Substitutions in a nanobody designed against a Glaciecola 3'-5' exonuclease

The target is a 3'-5' exonuclease from Glaciecola.

Target sequence: MRRLSKQEISTLPLFEGLPTEATYVVSDIHKAKLAIEHISEYAVLGFDTESKPCFSKGEISTGPHLIQISTLEKVFLFPAEVTEAVNLLLPILENVHIKKVGFGLKADSVLLSRKFGIDIAGTIDLANSIQRRLKLENTIGARNSVAMILRKKLSKIVQMSNWSARPLNPKQIQYASNDAYSALVTYMRFMDLRSDDIRTRILKRDSLAFDT

Starting nanobody, numbered sequentially rather than by an antibody scheme: QVQLVESGGGSVQAGGSLRLSCAASGYTDSIFVMGWFRQAPGKEREGVAALLNSGTKTYYADSVKGRFTVSLDNAKNTVYLQMNSLKPEDTALYYCAASKLPRLTEEDLKRMDYWGQGTQVTVSA

Structure prediction before any mutation:
């Protein structure tokens, strides 16, 4: 079983995500309390972080600078410097019974431990989950997972932007929002599909091979 | 799919207690809400109690608050309903239900995905 090629992915429609008005920058404690109230209605959350890039070998990241929490209806962006807002989020991140779904979560876990002194729990790394269910030789990343499961392509625009800059620009908000939300939607679809259904969809679509 | 199997129904005098159990089997990793509904003769089915498997949200009908407790054993995929201080008006067929939606609001209780066969609870005066 093989992953989709870059060319196969490029033909897919763009993942559009939630409308802009469904994304909230949690800039104060009052917004944080409303965010936590909404988030508490859900057992599964889309999760990601963004960090200011490190450009020198051996440079230690000061991230995360942004923490993204997505529900099926809304995305909340938590600027890491808004300490009282982040403090309300930390118990949710530590709760093993609330699933946090994302891609490549080991790096995020290290950053959260370093900056906030917490151990994120209840994490589901979709790259690993998809690999195990389909018995793939290697893990697949977010772009390939979204393409395989949702038949959509993710944009990587602004990935290397300055995530510590304020205010966040609209492209950063859209990118950060879609990273967390796409992981959640991919997970929910993946859990709804049976393993045989997923294999059938992948095998049928793997009729043309291009370079990866 | 998911199968739900209820147990623990029966007859009891008013003021008594019963404990219902519902075990989920099959594709249970997709289940995020479990709960209890009841239907008395001549009435519509109503939500009694439910919980989100995260433990962050529960629901109780006003008529059962303080008397009934819903709990979940995630390891066994089993939801329980502890019914105390039972009243004749609690007499009904009790159903276990489950949802694939990872959210619990009162509105969501109107659309559950899976249902058990029901277990009879009879409370005599």
């Amino acid at each position: 079983m093989r992953r989709l090629s870059k060319q196969e992915i490029s033909t897919l429609p763009l993942f559009e995500g939630l409308p802009t008005e469904a994304t909230y920058v949690v800039s104060d404690i009052h917004k944080a309390k409303l965010a936590i109230e909404h988030i508490s209605e859900y057992a599964v959350l889309g999760f990601d972080t963004e960090s200011k890039p490190c450009f020198s070998k051996g440079e230690i990241s000061t991230g995360p600078h942004l923490i993204q929490i997505s529900t099926l209806e809304k995305v909340f962006l938590f600027p890491a410097e808004v300490t009282e807002a982040v403090n309300l989020l930390l118990p949710i991140l530590e709760n093993v019974h609330i699933k946090k779904v994302g891609f490549g979560l080991k790096a995020d876990s290290v950053l959260l431990s370093r900056k906030f002194g917490i151990d994120i729990a209840g994490t589901i790394d979709l790259a690993n989950s998809i690999q195990r269910r389909l018995k793939l030789e290697n893990t697949i990343g977010a772009r390939n997972s979204v393409a395989m499961i949702l038949r959509k392509k993710l944009s990587k625009i602004v990935q290397m932007s300055n995530w510590s800059a304020r205010p966040l620009n609209p492209k950063q908000i859209q990118y950060a929002s879609n990273d967390a939300y796409s992981a959640l939607v991919t997970y929910m679809r993946f859990m709804d599909l049976r393993s045989d259904d997923i294999r059938t969809r992948i095998l049928k679509r793997d009729s043309l091979a291009f370079d990866t | 799919q998911v199968q739900l199997v209820e147990s623990g129904g029966g007859s009891v005098q008013a003021g008594g207690s019963l404990r219902l159990s519902c075990a989920a089997s099959g594709y249970t990793d997709s289940i995020f809400v479990m709960g209890w509904f009841r239907q008395a003769p001549g009435k519509e089915r109503e939500g009694v109690a439910a919980l989100l498997n995260s433990g962050t949200k529960t629901y109780y009908a006003d008529s059962v608050k303080g008397r009934f407790t819903v709990s979940l054993d995630n390891a066994k995929n089993t939801v329980y309903l502890q019914m105390n201080s039972l009243k004749p008006e609690d007499t009904a067929l009790y159903y276990c239900a489950a949802s694939k939606l990872p959210r619990l609001t009162e509105e969501d209780l109107k659309r559950m995905d899976y249902w058990g066969q029901g277990t009879q609870v009879t409370v005599s005066a």

All structures and outcomes described here are model predictions, not experimental results.

The first mutant combines N53T in CDR2 with P102I in CDR3. N53 grazes target A43, H97 and K99, while P102 rests against target V44, L72 and M188 and forms a backbone hydrogen bond with A43. With both substitutions in place, predicted binding is stronger than for the starting design. I102 keeps these contacts and adds target Y42 and L193, while T53 stays peripheral. Binder K57 and N74 also reach target E41 and H97, respectively. Isoleucine probably fills the hydrophobic patch better, although the substitutions are not tested separately. This mutant becomes the template, the best design so far.

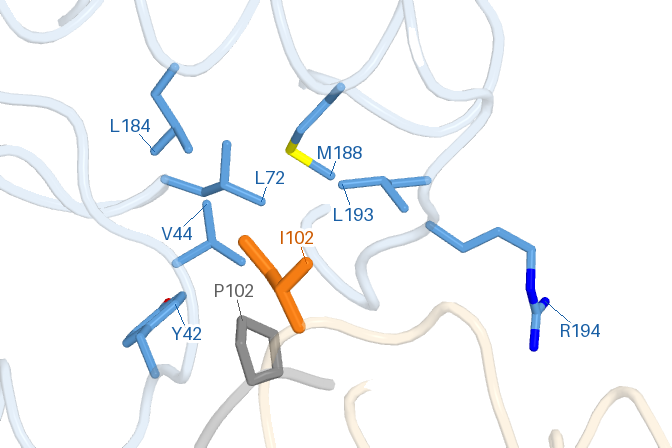
P102I beside target Y42, V44, L72 and M188, with the old side chain gray, the new one orange and target residues blue. Each close-up shows one of several predicted models, with close polar atoms joined by dashes; a bond that most other predictions lack is treated as absent in the text.

Next come T53E and, in CDR3, D108E. T53 brushes target A43 and H97, and D108 lies near the like-charged target D196. In the model, the pair appears to impair binding. E53 only skims H97, E108 has no stable partner, and binder K57 loses contact with target E41. Added negative charge may suit this region poorly. The template is kept.

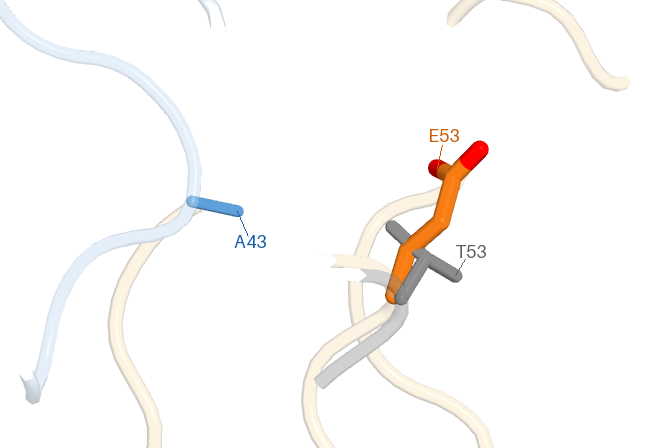
T53E near target A43.

Y27G alters a CDR1 residue lying against target M191, and T56D a CDR2 residue that touches target S40 and I98 and hydrogen-bonds to the S40 backbone. The prediction, in short, is worse binding. G27 makes no lasting contact, and D56 loses the hydrogen bond. Both removing the ring and placing a carboxylate near a backbone carbonyl could be costly.

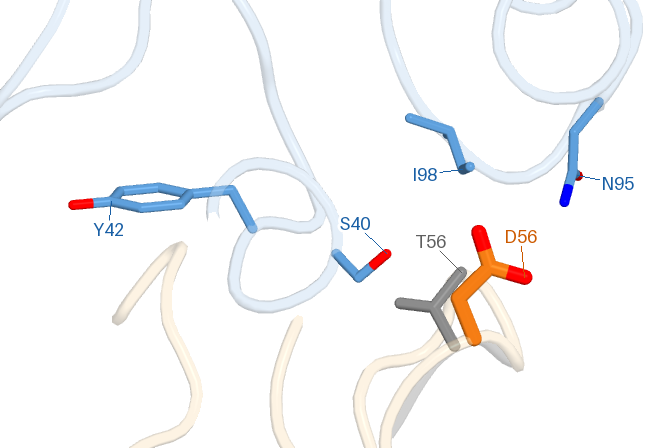
T56D with target S40, Y42, N95 and I98.

F32Y changes the CDR1 ring covering target A43, V44 and L193, and R111M a CDR3 arginine that makes a backbone hydrogen bond with target R194 despite their like charges. The modelled interaction roughly keeps the strength of the template. Y32 still covers A43 and V44 and hydrogen-bonds to target Y187, while M111 meets target R201. The hydroxyl seems tolerated, but neither substitution is carried forward.

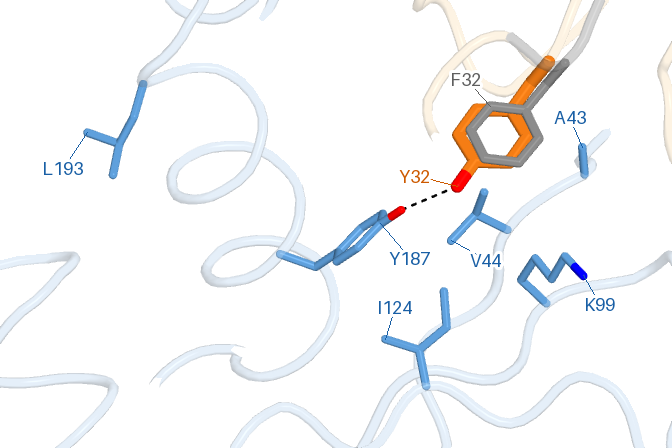
F32Y with target A43, V44, Y187 and L193.

L52V shortens a CDR2 side chain resting on target E41 and Y42. Its partner, K100Y in CDR3, replaces a lysine that touches target L193 and forms a salt bridge with D192. Following these substitutions, the complex shows greatly impaired predicted binding. No reliable binding arrangement emerges, so the cause is uncertain: valine may be too short, or tyrosine too bulky.

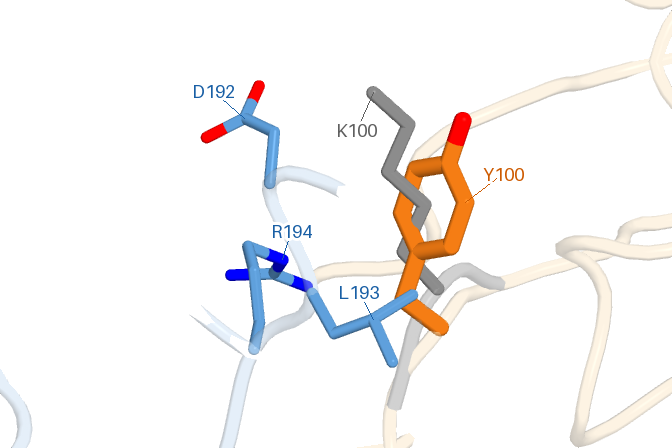
K100Y near target D192, L193 and R194, with the mutant laid onto the template's pose.

T56I and K100R alter the residues that bond to the target's S40 backbone and D192, respectively. With the pair in place, computed binding is weaker than for the template. R100 preserves the salt bridge, though not the L193 contact. I56 still touches S40 and I98 but has no hydroxyl to donate a hydrogen bond. That bond is also lost in the T56D mutant, which suggests that it matters.

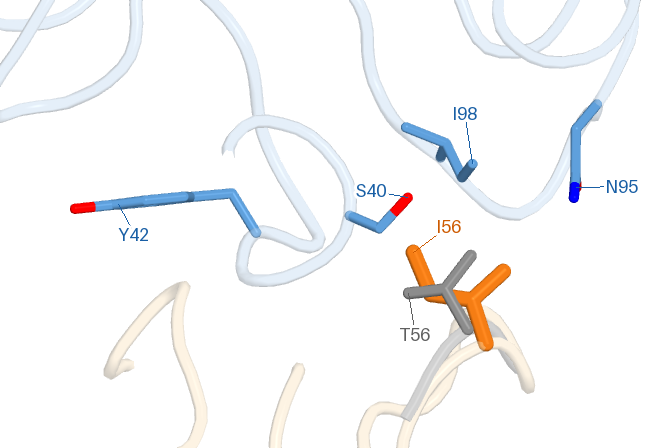
T56I with target S40, Y42, N95 and I98.

S30Q lengthens a CDR1 residue that lightly contacts target M191 and L193, while K100E reverses the charge facing target D192. These substitutions appear to have little effect on predicted binding. Q30 settles against M191, E100 has no steady partner, and binder R103 loses a salt bridge to target E41. The D192 salt bridge is apparently dispensable, unless Q30 compensates. The template stands.

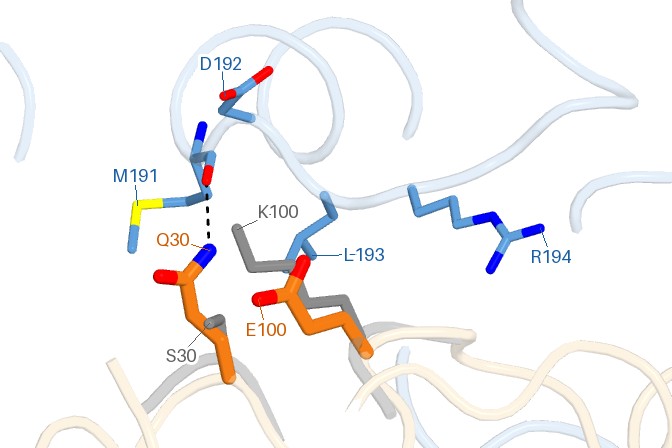
S30Q and K100E with target M191, D192, L193 and R194.

S54N changes a CDR2 serine nestled against target A43 and I98, and I102L changes the isoleucine in the hydrophobic patch around target V44. The short version is that binding is likely far worse. The model cannot place this mutant with confidence. Asparagine may crowd a small site, and leucine branches differently from isoleucine, but this mutant cannot separate the effects.

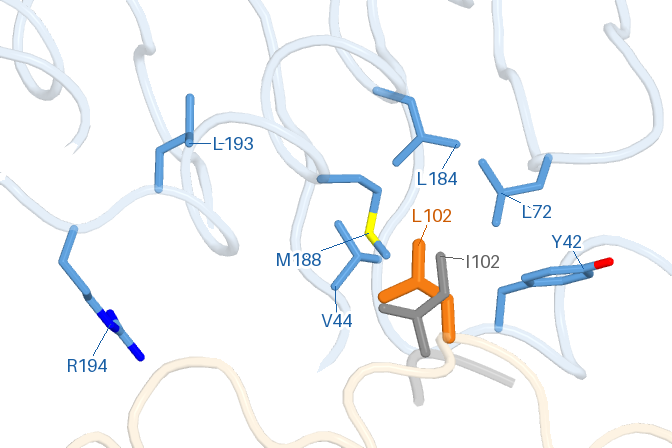
I102L among target Y42, V44, L72, L184 and M188.

Y27S replaces the ring beside target M191. R103D, in CDR3, replaces an arginine that lies against target Y42 and forms salt bridges with E41 and E73. The predicted interaction loses much of its strength against the template, and no dependable structure of the complex results. An aspartate between two target glutamates would plausibly be repelled, and losing the ring may add to the cost.

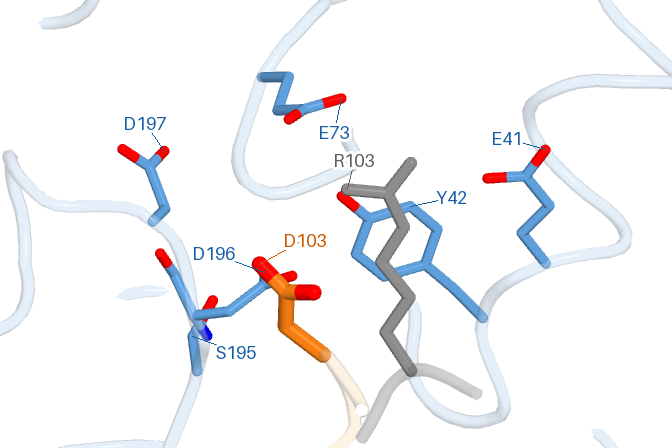
R103D near target E41, Y42 and E73, with the mutant laid onto the template's pose.

K100R is now paired with its neighbor L101A. K100 contacts target D192 and L193, and L101 leans on target R194. Following these substitutions, the modelled complex shows improved binding. R100 keeps the salt bridge and A101 makes no stable contact. Binder R103 gains a hydrogen bond to target Y42, while binder L104 loses its backbone bond to target E41. The contacts do not readily explain the gain, though a smaller residue at 101 may let CDR3 settle better. This mutant becomes the template.

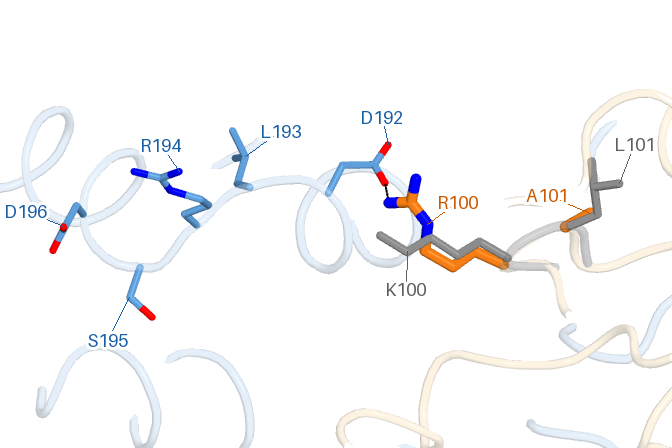
K100R and L101A with target D192, L193, R194 and D196.

L52P and S54D both fall in CDR2, where L52 meets target E41 and Y42, and S54 meets A43 and I98. With these in place, binding is expected to be far weaker than for the template. The model finds no convincing placement. Proline may distort the loop, and aspartate may be hard to bury beside nonpolar residues.

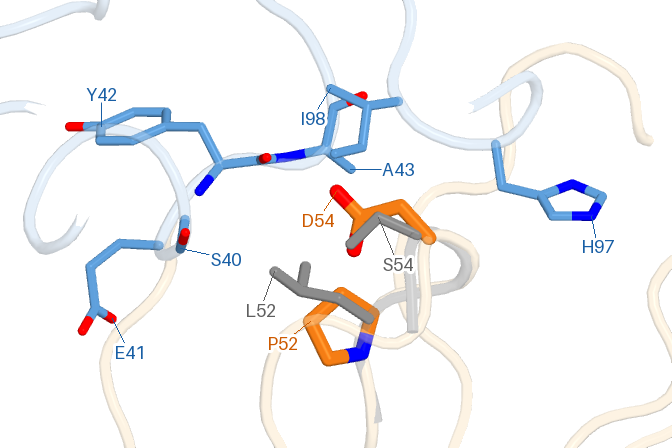
L52P and S54D near target E41, Y42, A43 and I98, with the mutant laid onto the template's pose.

D29H changes a CDR1 residue that grazes target Y187, and L52F enlarges the side chain on target E41 and Y42. The pair appears to impair predicted binding severely. H29 has no regular partner. F52 adds target A43, but binder S54 loses A43, T56 no longer rests on S40, and R100 loses its salt bridge to D192. The ring may wedge neighboring residues away from the target.

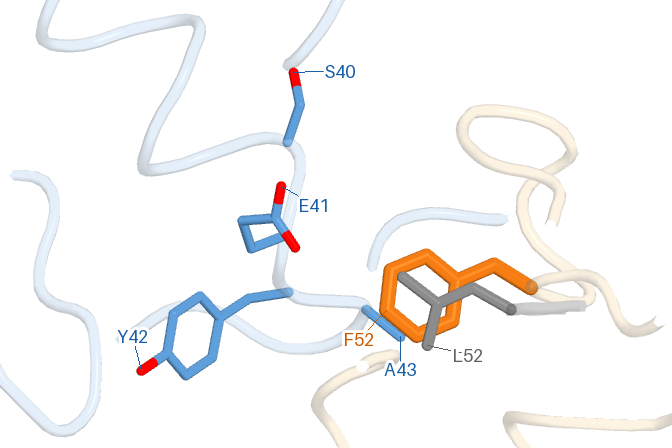
L52F with target S40, E41, Y42 and A43.

F32L replaces the ring that now covers target A43, V44 and Y187, and S54T adds a methyl group beside target A43 and I98. In brief, the model predicts worse binding. L32 keeps A43 and reaches L193 but gives up V44 and Y187, while T54 adds target H97. Leucine probably covers this surface less well than a flat ring, though T54 may also contribute.

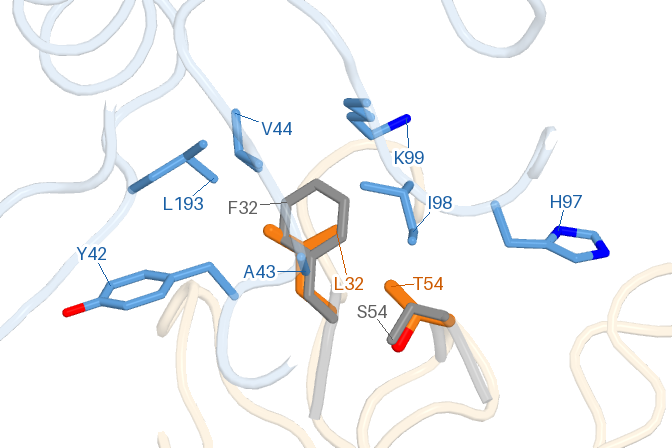
F32L and S54T with target A43, V44, H97, I98 and L193.

F32Y and I102L are then combined. F32 covers target A43, V44 and Y187, and I102 now contacts Y42, V44, L72, L184 and M188. The computed interaction loses strength against the template. Y32 retains its contacts and hydrogen-bonds to Y187, whereas L102 keeps the backbone bond to A43 but loses L184. Since F32Y seemed tolerated on the earlier template, leucine's shape is the likelier cause.

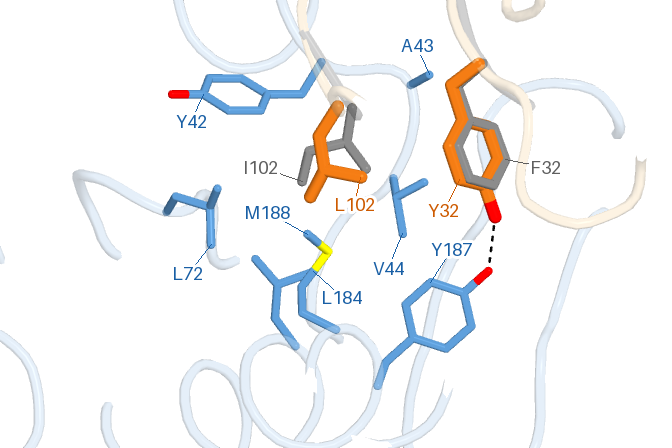
F32Y and I102L with target A43, V44, L72, L184 and Y187.

S54N, beside target A43 and I98, is paired with R103V, which replaces the arginine bonded to target Y42 and E73. Following these substitutions, the complex shows sharply impaired predicted binding. N54 trades A43 for H97 and a hydrogen bond to the Y42 backbone. V103 still touches Y42 but loses both polar interactions. Together with R103D, this suggests a need for positive charge here, although both S54N mutants also fare badly.

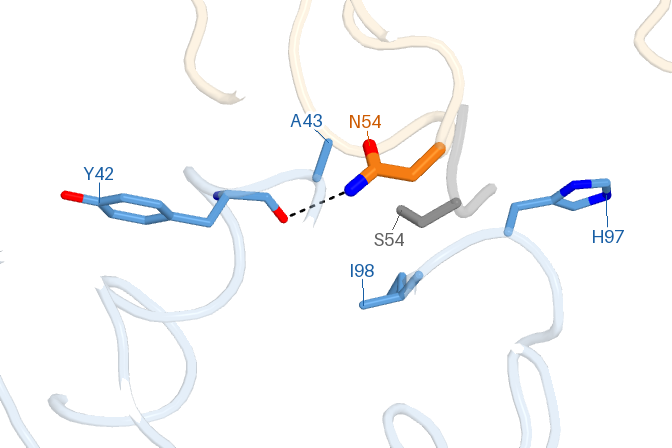
S54N with target Y42, A43, H97 and I98.

T53Q and, in CDR3, L104N alter residues that only skim target H97 and E41, respectively. With both in place, modelled binding is much weaker than for the template. The new residues make the same light contacts, so these do not explain the result. The original side chains may help shape their loops.

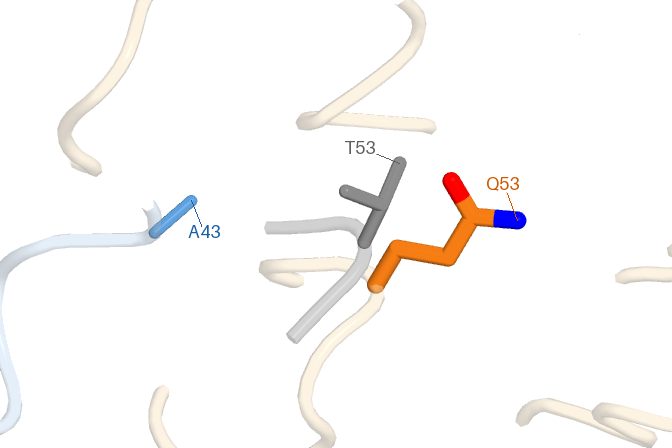
T53Q near target A43.

D29N neutralizes the residue grazing target Y187, and F32I replaces the ring over target A43, V44 and Y187. The pair appears to impair computed binding greatly. N29 brushes target K99 and M191, I32 scarcely reaches A43 and V44, and binder I102 loses its backbone bond to A43. As with F32L, the aromatic ring seems to be missed, perhaps because it also supports CDR3.

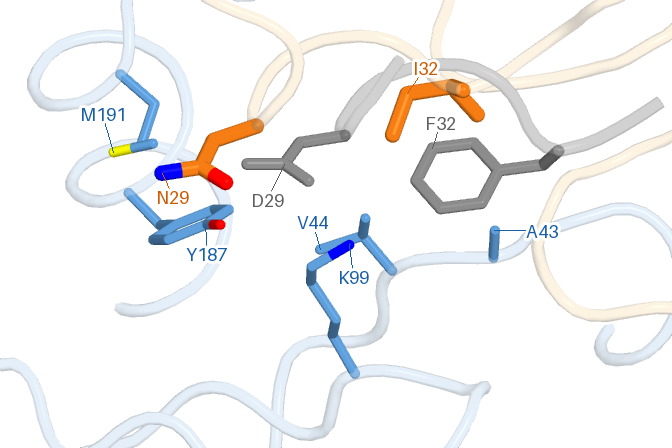
D29N and F32I with target A43, V44, K99, Y187 and M191.

S30G trims a residue in light contact with target M191, and R111K changes one that has no stable partner in this template. The short version is likely no change in binding. G30 still grazes M191 and K111 remains unpaired, consistent with both positions being peripheral. The template is kept.

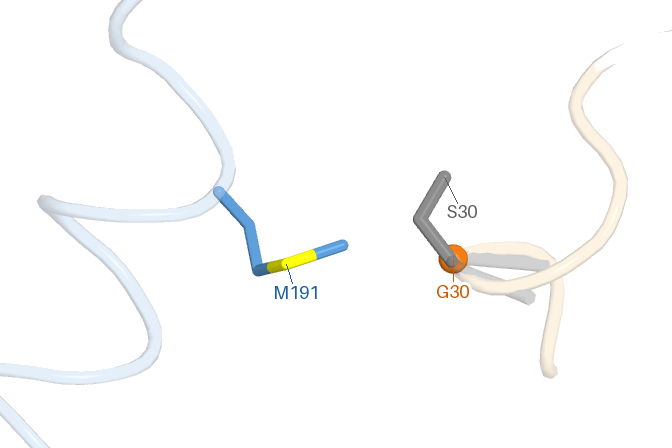
S30G near target M191.

The best design overall carries N53T, K100R, L101A and P102I. It has a confidently modelled interface and is predicted to bind far better than the starting nanobody.

Final sequence: QVQLVESGGGSVQAGGSLRLSCAASGYTDSIFVMGWFRQAPGKEREGVAALLTSGTKTYYADSVKGRFTVSLDNAKNTVYLQMNSLKPEDTALYYCAASRAIRLTEEDLKRMDYWGQGTQVTVSA

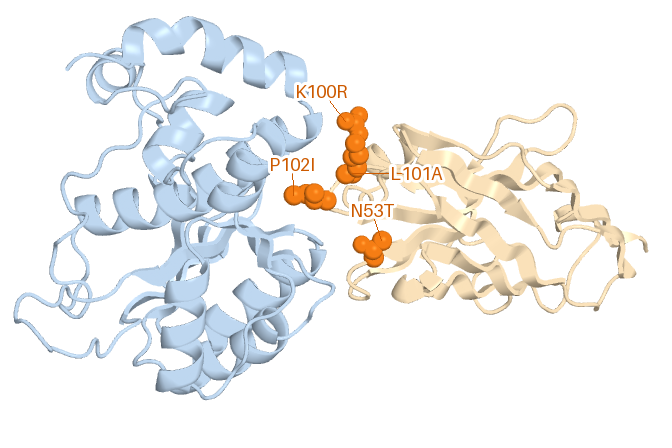
The final complex, with the target pale blue, the binder pale orange and side chains that differ from the start as orange spheres.

The predictions favor a binder that closely covers target residues 40 to 44 and the adjoining hydrophobic patch. They favor isoleucine at binder position 102, against target Y42, V44, L72, L184 and M188 with a backbone bond to A43, and an aromatic ring at 32 over A43, V44 and Y187. In CDR2, they favor leucine at 52, a small serine at 54 and a threonine at 56 that hydrogen-bonds to the target's S40 backbone. The target's acidic residues are met by binder K57 at E41, R103 at E73 and R100 at D192, the last best accompanied by alanine at 101. Binder positions 30 and 111 seem permissive.

Because every mutant carries paired substitutions, individual preferences remain inferences. The predictions argue against adding acidic residues to CDR2, replacing R103, resizing L52, enlarging S54, or using an aliphatic residue at 32 or leucine at 102. They also caution against assuming that lightly contacting residues, such as binder T53 and L104, are free to change.